# A nanobody against a YybH family protein

The surface this nanobody covers on its target, a YybH family protein from Caulobacteraceae, has three parts: a largely hydrophobic helical patch, a strand with its adjoining loop, and a stretch near the C terminus.

Target: MNRIEMKEFADSWISGWNNHDLDSILAHYEEDIVLYSPMIVPVTGEAKSSVTGRVALRAYWKQALKLAPDLQFDLQSVLLGNDALTILYRNQVGRAASETFVFTEKNLVALSVATYATPQSIEDRRLTAVECQ

Starting nanobody: QVQLQESGGGLEQPGGSLRLSCATSGVFALMDALGWYRQAPGKQRELVATFLMGLIRKYADFVEGRFTISRDNAKNTVYLQMNGLRPEDTAVYYCHARIDDVLKGKEYDYWGQGTQVTVSS

Structure prediction before any mutation:
Amino acid sequence: MNRIEMKEFADSWISGWNNHDLDSILAHYEEDIVLYSPMIVPVTGEAKSSVTGRVALRAYWKQALKLAPDLQFDLQSVLLGNDALTILYRNQVGRAASETFVFTEKNLVALSVATYATPQSIEDRRLTAVECQ
Amino acid sequence: QVQLQESGGGLEQPGGSLRLSCATSGVFALMDALGWYRQAPGKQRELVATFLMGLIRKYADFVEGRFTISRDNAKNTVYLQMNGLRPEDTAVYYCHARIDDVLKGKEYDYWGQGTQVTVSS
């Protein structure tokens, strides 16, 4: 996947989510896709860390959009790898998130991992030791 | 330090409507939960509705589609639209925010002072 194709994928993925168009999003994915996301438990109520298969993924995402009908993503950056990329974005409340994609030779997503920024206290307690002196 | 201020409570008839507001001093992007709890006299405080991870809405089963949580990110305000009010909805309603500091294994919970909702019997 070249840099132009990676940018086109990222724009399409963000646009698909912002239009709540699951068909457009899922068109990028392999039938046996595996998605890891911390949102699976709160959305499904099931104690599992992944969803496997495009049918199950559609069902999971449909439920997520029902619970988050105002979902909107703001693309921040795209980080490039070999047959992989990461989309950095902010959601509708400004929370930073990332999703990493691993592509097959057909440029379809075989593996995806979603992560979210760590919560912080009102006081930033991850200051360096020098700042804490 | 997150400050939460509720408003919009009052007296209503069965089947009536109220809209609660909670002004927050915090940044929504850092809140792992932001929403509403209630407490009737002699009962434990219970979840009504909340946003989780700034993203998904969760409702208690007793809401039965009657209440809707919403937010205005520009005003740092969360709302609870309460329709089809019943006498059993009578309680003090509290705005709640949670920030989880995963790296330190600490949870911070913030509560407003509460606003009284009374539904006549």

Numbering is sequential along each chain, without an antibody scheme. Every structure and effect described here comes from computer prediction, not measurement. Each mutant is built on, and compared with, the best design so far, called the incumbent.

## CDR1 and the target's strand

What happens when CDR1 takes the change A29V?

Result: The mutant ranks worse. The alanine lies against target G94 and R95, whereas valine yields no reliable pose. A branched side chain may be too bulky so near the strand.

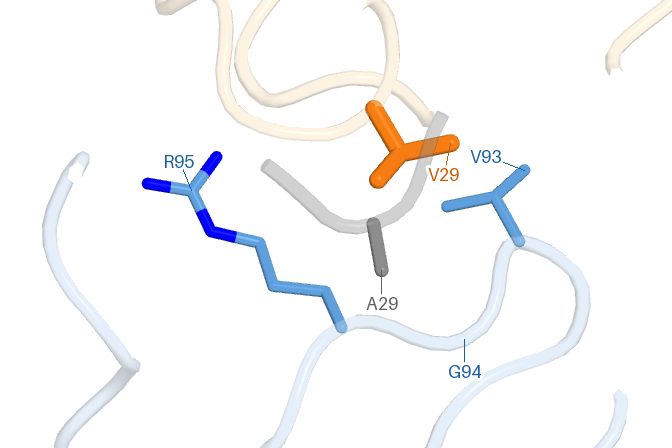
A29V beside target V93, G94 and R95, with the old side chain gray, the new one orange and target residues blue. Here and below, any dashes link polar atoms that lie close in one sampled model; the text goes by what most predictions agree on, which may be fewer bonds.

How does D32L, in the same loop, fare?

Result: It is predicted to weaken binding. The aspartate forms a salt bridge with target R95, which leucine cannot do. That loss may matter, though the mutant's placement is uncertain.

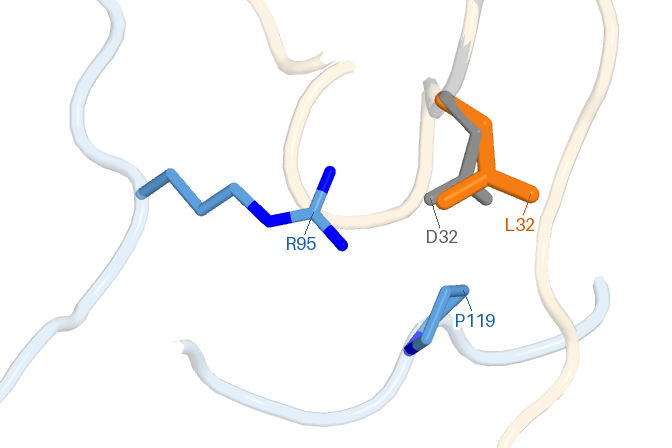
D32L overlaid on the earlier pose, with target R95 and P119.

## CDR2 and its neighbors

What does G54Q do in CDR2?

Result: This mutant ranks worse. The glycine only grazes target N91, Q92 and V93, and glutamine gives no dependable pose.

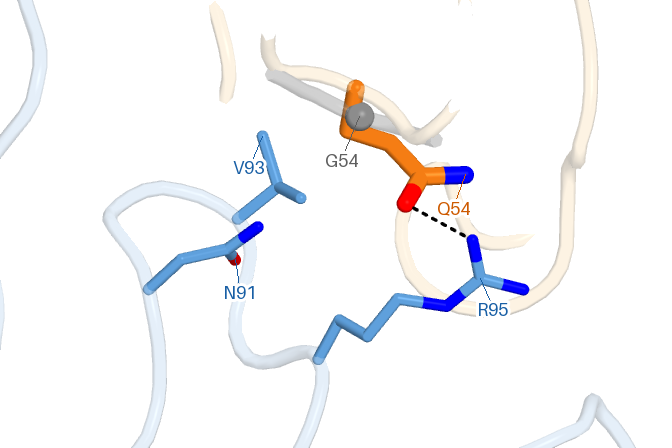
G54Q near target N91, V93 and R95.

And a positive charge there, G54K?

Result: Predicted binding weakens, again without a trustworthy pose. Lysine could be repelled by target R95, but neutral glutamine also loses, suggesting a need for glycine's small size or backbone freedom.

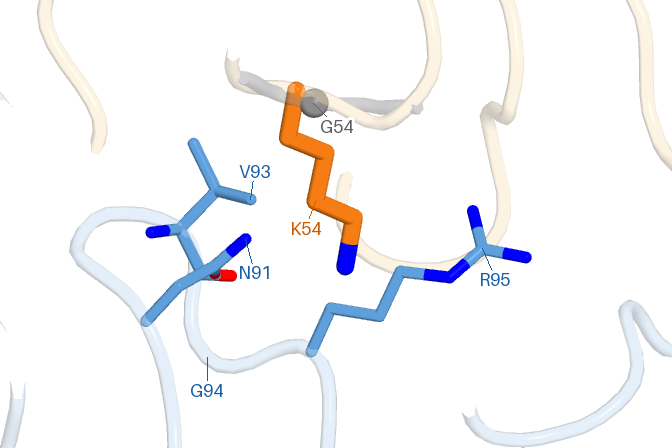
G54K overlaid on the earlier pose, with target N91, V93, G94 and R95.

What about G54L together with D101A in CDR3?

Result: The pair ranks worse. The aspartate lightly touches target P119 and S121, and the mutant cannot be placed with confidence. The loss fits a preference for glycine at 54, but either change could be responsible.

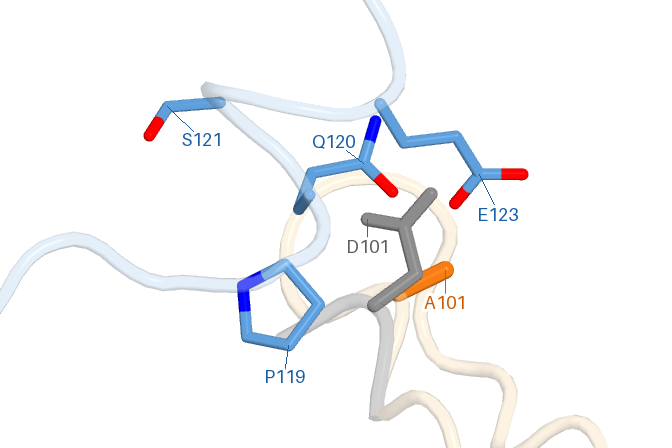
D101A near target P119, Q120, S121 and E123.

One position along CDR2, what follows from L55V?

Result: It is predicted to boost binding greatly, and the mutant becomes the incumbent. Leucine rests on target A68 and L71; valine meets target Q92 and V93 as the pose shifts. Binder L52 gains target P42, binder I99 loses target I122, and binder D101 approaches the like charge of target D124. The shorter side chain may let the loop seat more comfortably.

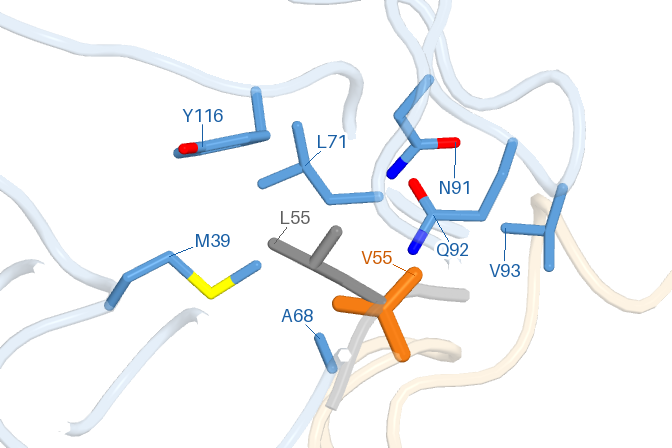
L55V among target A68, L71, Q92 and V93.

In this new setting, how do M31E in CDR1 and G54L fare together?

Result: They rank far worse. Position 31 trades a backbone hydrogen bond to target R95 for a hydrogen bond to target T118. Leucine presses on target V93 and R95, where glycine just brushed V93. The pose shifts, and binder A29 leaves target G94 and R95. New contacts need not mean a better fit, though neither change can be blamed alone.

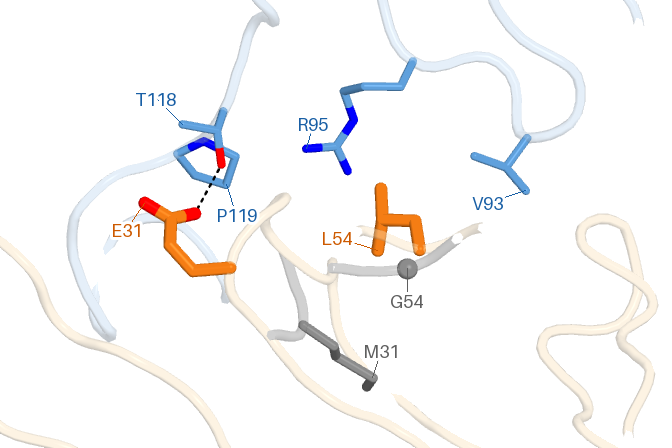
M31E and G54L with target V93, R95, T118 and P119, the old binder overlaid on the new pose.

What comes of R57F in CDR2?

Result: Predicted binding diminishes sharply, and no reliable pose emerges. The arginine hydrogen-bonds to the backbone of target L67, lies against target P69 and forms a salt bridge with target D70. Phenylalanine offers neither charge nor side-chain hydrogen bonds, which probably explains the loss.

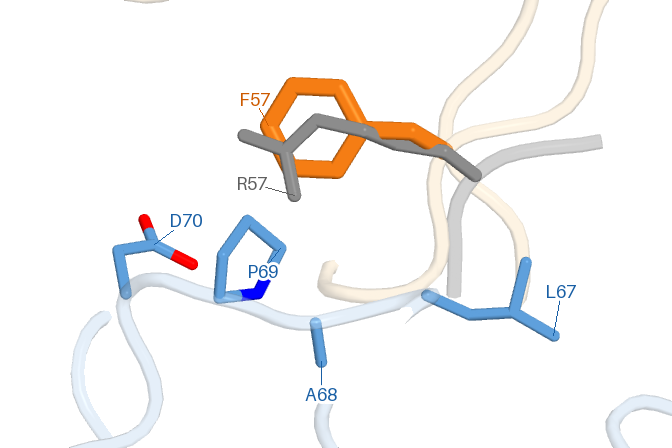
R57F beside target L67, A68, P69 and D70.

## CDR2 at the helical patch

What if phenylalanine goes next door instead, as I56F?

Result: The mutant ranks better and takes over as incumbent. Isoleucine contacts target M39, P42, V43 and L67; the ring gives up P42 but adds A64 and A68, apparently filling this hydrophobic patch more fully. Binder K58 also gains a hydrogen bond to the backbone of target P42, and binder D101 moves away from target D124.

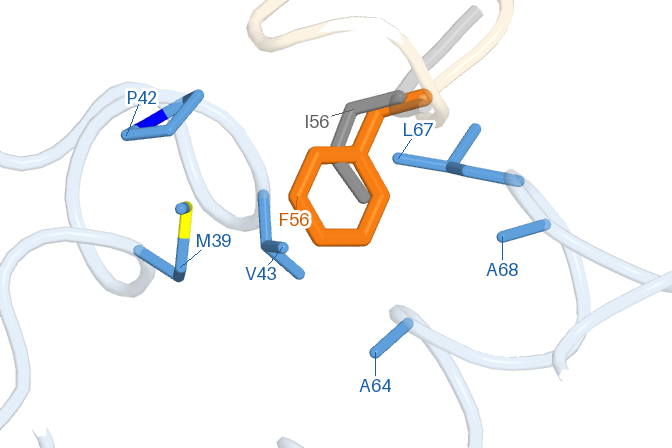
I56F among target M39, P42, V43, A64, L67 and A68.

How do two tyrosines, V55Y and F56Y, fare?

Result: They are predicted to weaken binding greatly, leaving no credible pose. The valine sits among target A68, Q92 and V93, and the phenylalanine covers the helical patch. Since shortening position 55 helped, crowding there is a plausible cause, but the pair cannot establish it.

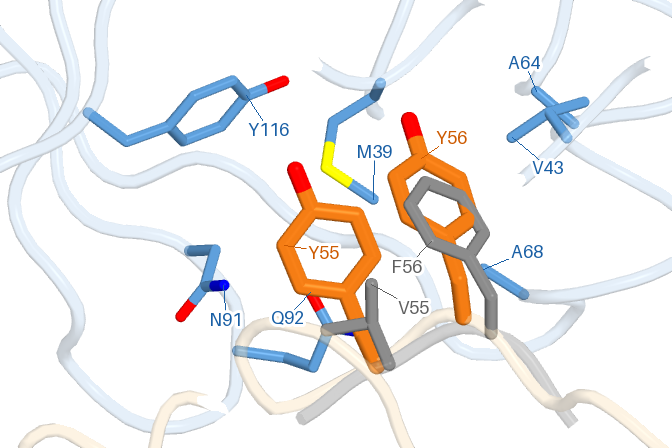
V55Y and F56Y with target M39, V43, A64, A68 and Q92.

Elsewhere in CDR2, what does L52M do?

Result: It ranks about the same, so the incumbent stays. Either hydrophobic side chain rests on target P42. Binder K58 loses its hydrogen bond to that residue at no evident cost.

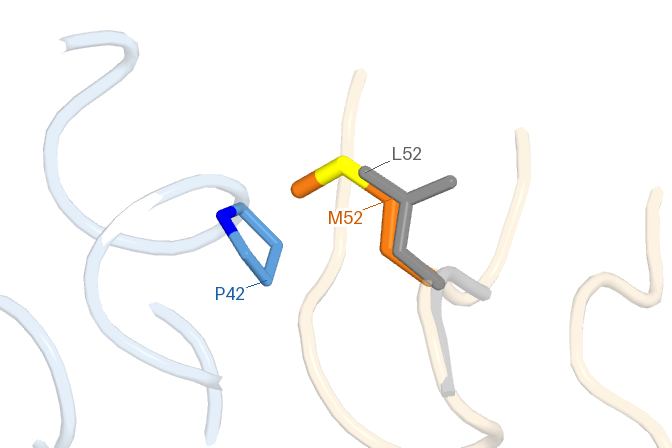
L52M beside target P42.

## CDR3 and the target's C-terminal stretch

What happens with D101I in CDR3 plus F56H in CDR2?

Result: The mutant ranks far worse and has no dependable pose. In the incumbent, D101 touches target Q120 and F56 covers the helical patch. Histidine may be too polar for that patch, or branched isoleucine may strain CDR3.

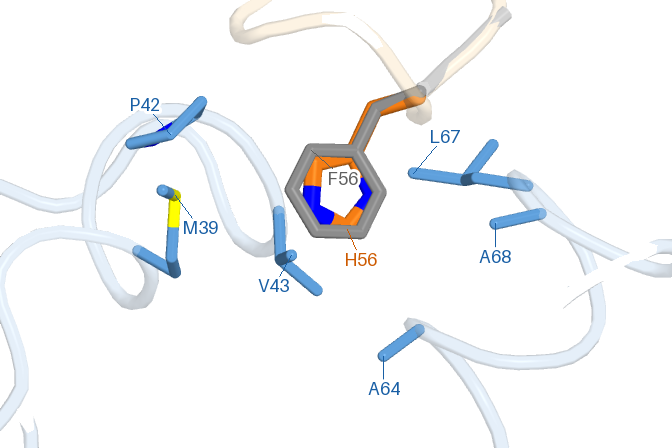
F56H overlaid on the earlier pose, with target M39, V43, A64, L67 and A68.

And L103I in CDR3 plus F56W?

Result: Together they are predicted to diminish binding steeply. Tryptophan keeps most of the patch but exchanges target V43 for Y116, while binder V55 loses target V93. Leucine 103 contacts target Q120 and L127, whereas isoleucine only skims target R125. An oversized ring, looser CDR3 packing or both could be at fault.

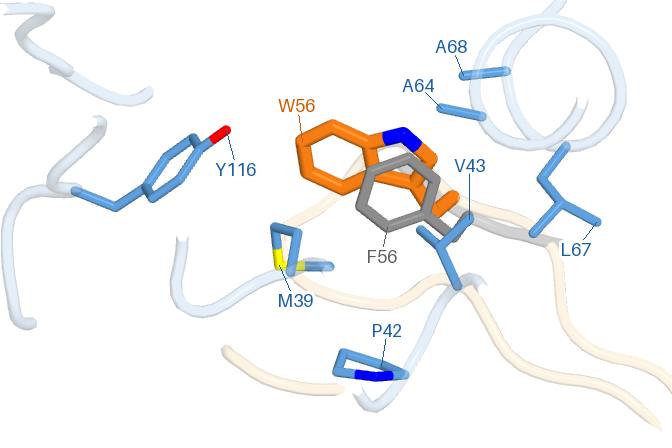
F56W among target M39, V43, A64, L67, A68 and Y116.

What does reversing a CDR3 charge, K104E, do?

Result: Predicted binding is essentially unchanged, and the incumbent stands. Lysine hydrogen-bonds to target S121, while glutamate finds no lasting partner, so that bond seems dispensable.

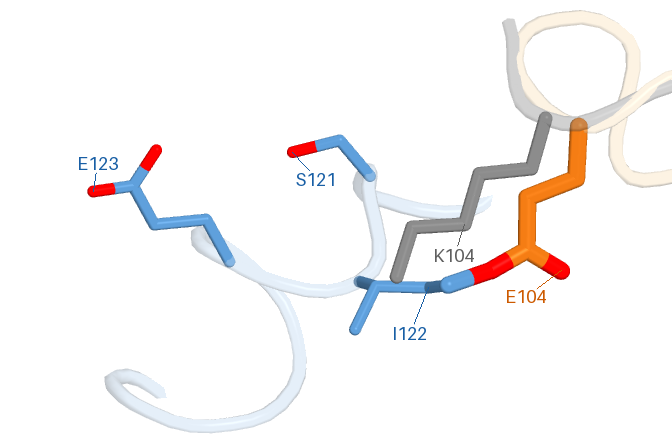
K104E near target S121, I122 and E123.

What if K104E comes with D101L?

Result: This pair ranks better and becomes the incumbent. Position 101 moves from target Q120 onto P119, S121 and I122, and binder Y108 also gains target I122. Position 104 exchanges its hydrogen bond for a faint touch on target Q120. Because K104E alone makes little difference, leucine is the likelier source of the gain, perhaps by placing a hydrophobic group beside the target's proline and isoleucine.

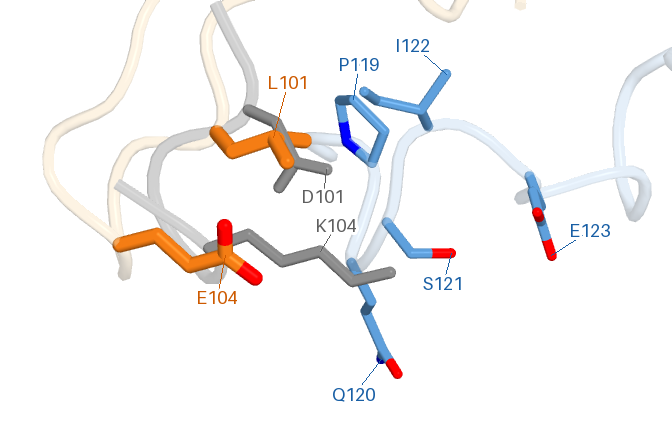
D101L and K104E along target P119, Q120, S121, I122 and E123.

How does L101P fare alongside F56Y?

Result: The pair is predicted to strengthen binding, and both changes enter the incumbent. Tyrosine keeps phenylalanine's partners, which points to V55Y as the trouble in the earlier double-tyrosine mutant. Proline retains target S121 and I122, releases P119 and may stiffen CDR3. Binder V27 gains a backbone hydrogen bond with target L127, binder I99 meets the same residue, and binder L30 reaches target R126. The credit cannot be divided between the changes.

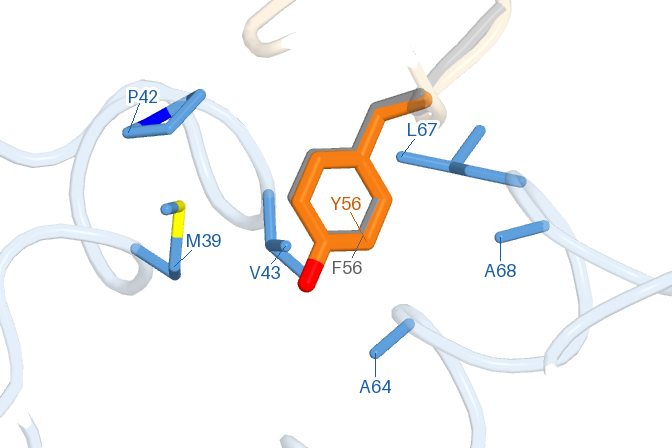
F56Y among target M39, V43, A64, L67 and A68.

What follows from I99N in CDR3 with F28A in CDR1?

Result: The mutant ranks far worse. Phenylalanine only grazes target V93 and R95, and alanine has no stable contact. Position 99 leaves target L127 for P119. The pose shifts, and binder V27 loses target L127 and A129, although binder D32 regains its salt bridge with target R95. The two hydrophobic side chains may help hold their loops in place, but their effects are not separated.

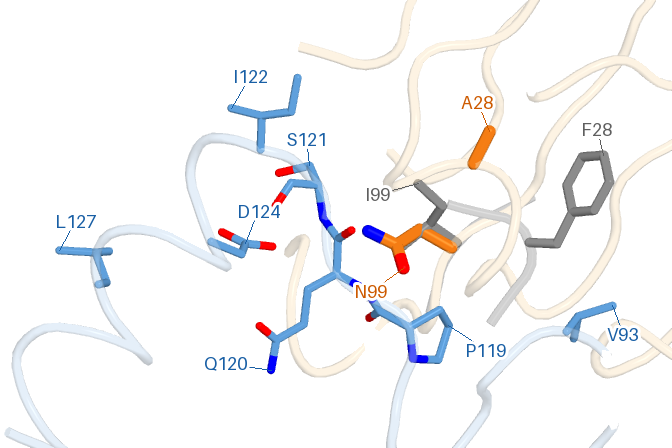
I99N and F28A with target V93, P119, I122 and L127.

## The whole interface

The best design is the incumbent carrying L55V, I56Y, D101P and K104E. It ranks far better than the start, with a confidently predicted interface.

Final nanobody: QVQLQESGGGLEQPGGSLRLSCATSGVFALMDALGWYRQAPGKQRELVATFLMGVYRKYADFVEGRFTISRDNAKNTVYLQMNGLRPEDTAVYYCHARIDPVLEGKEYDYWGQGTQVTVSS

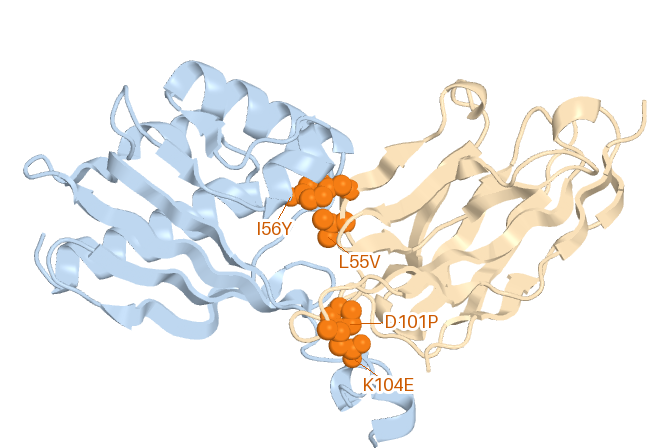
The final complex, with the target pale blue, the binder pale orange and side chains that differ from the start as orange spheres.

What does this target want from a binder? In CDR2, the predictions favor glycine at 54, a compact valine at 55 beside target Q92 and V93, and phenylalanine or tyrosine at 56 over the helical patch. They favor arginine at 57, which joins framework R71 in pairing with target D70.

In CDR1, the preference is for a small alanine at 29 against target G94 and R95, with binder V27 and L30 reaching the C-terminal stretch. In CDR3, the best-ranked designs place leucine or proline at 101 against target I122 and keep isoleucine at 99. Position 52 tolerates leucine or methionine, and 104 either charge.

The predictions argue against enlarging 29 or 54, removing the charge at 57 and, in the starting pose, putting leucine at 32. Tyrosine at 55, histidine or tryptophan at 56, and asparagine at 99 also look unpromising, though each appears only alongside another change.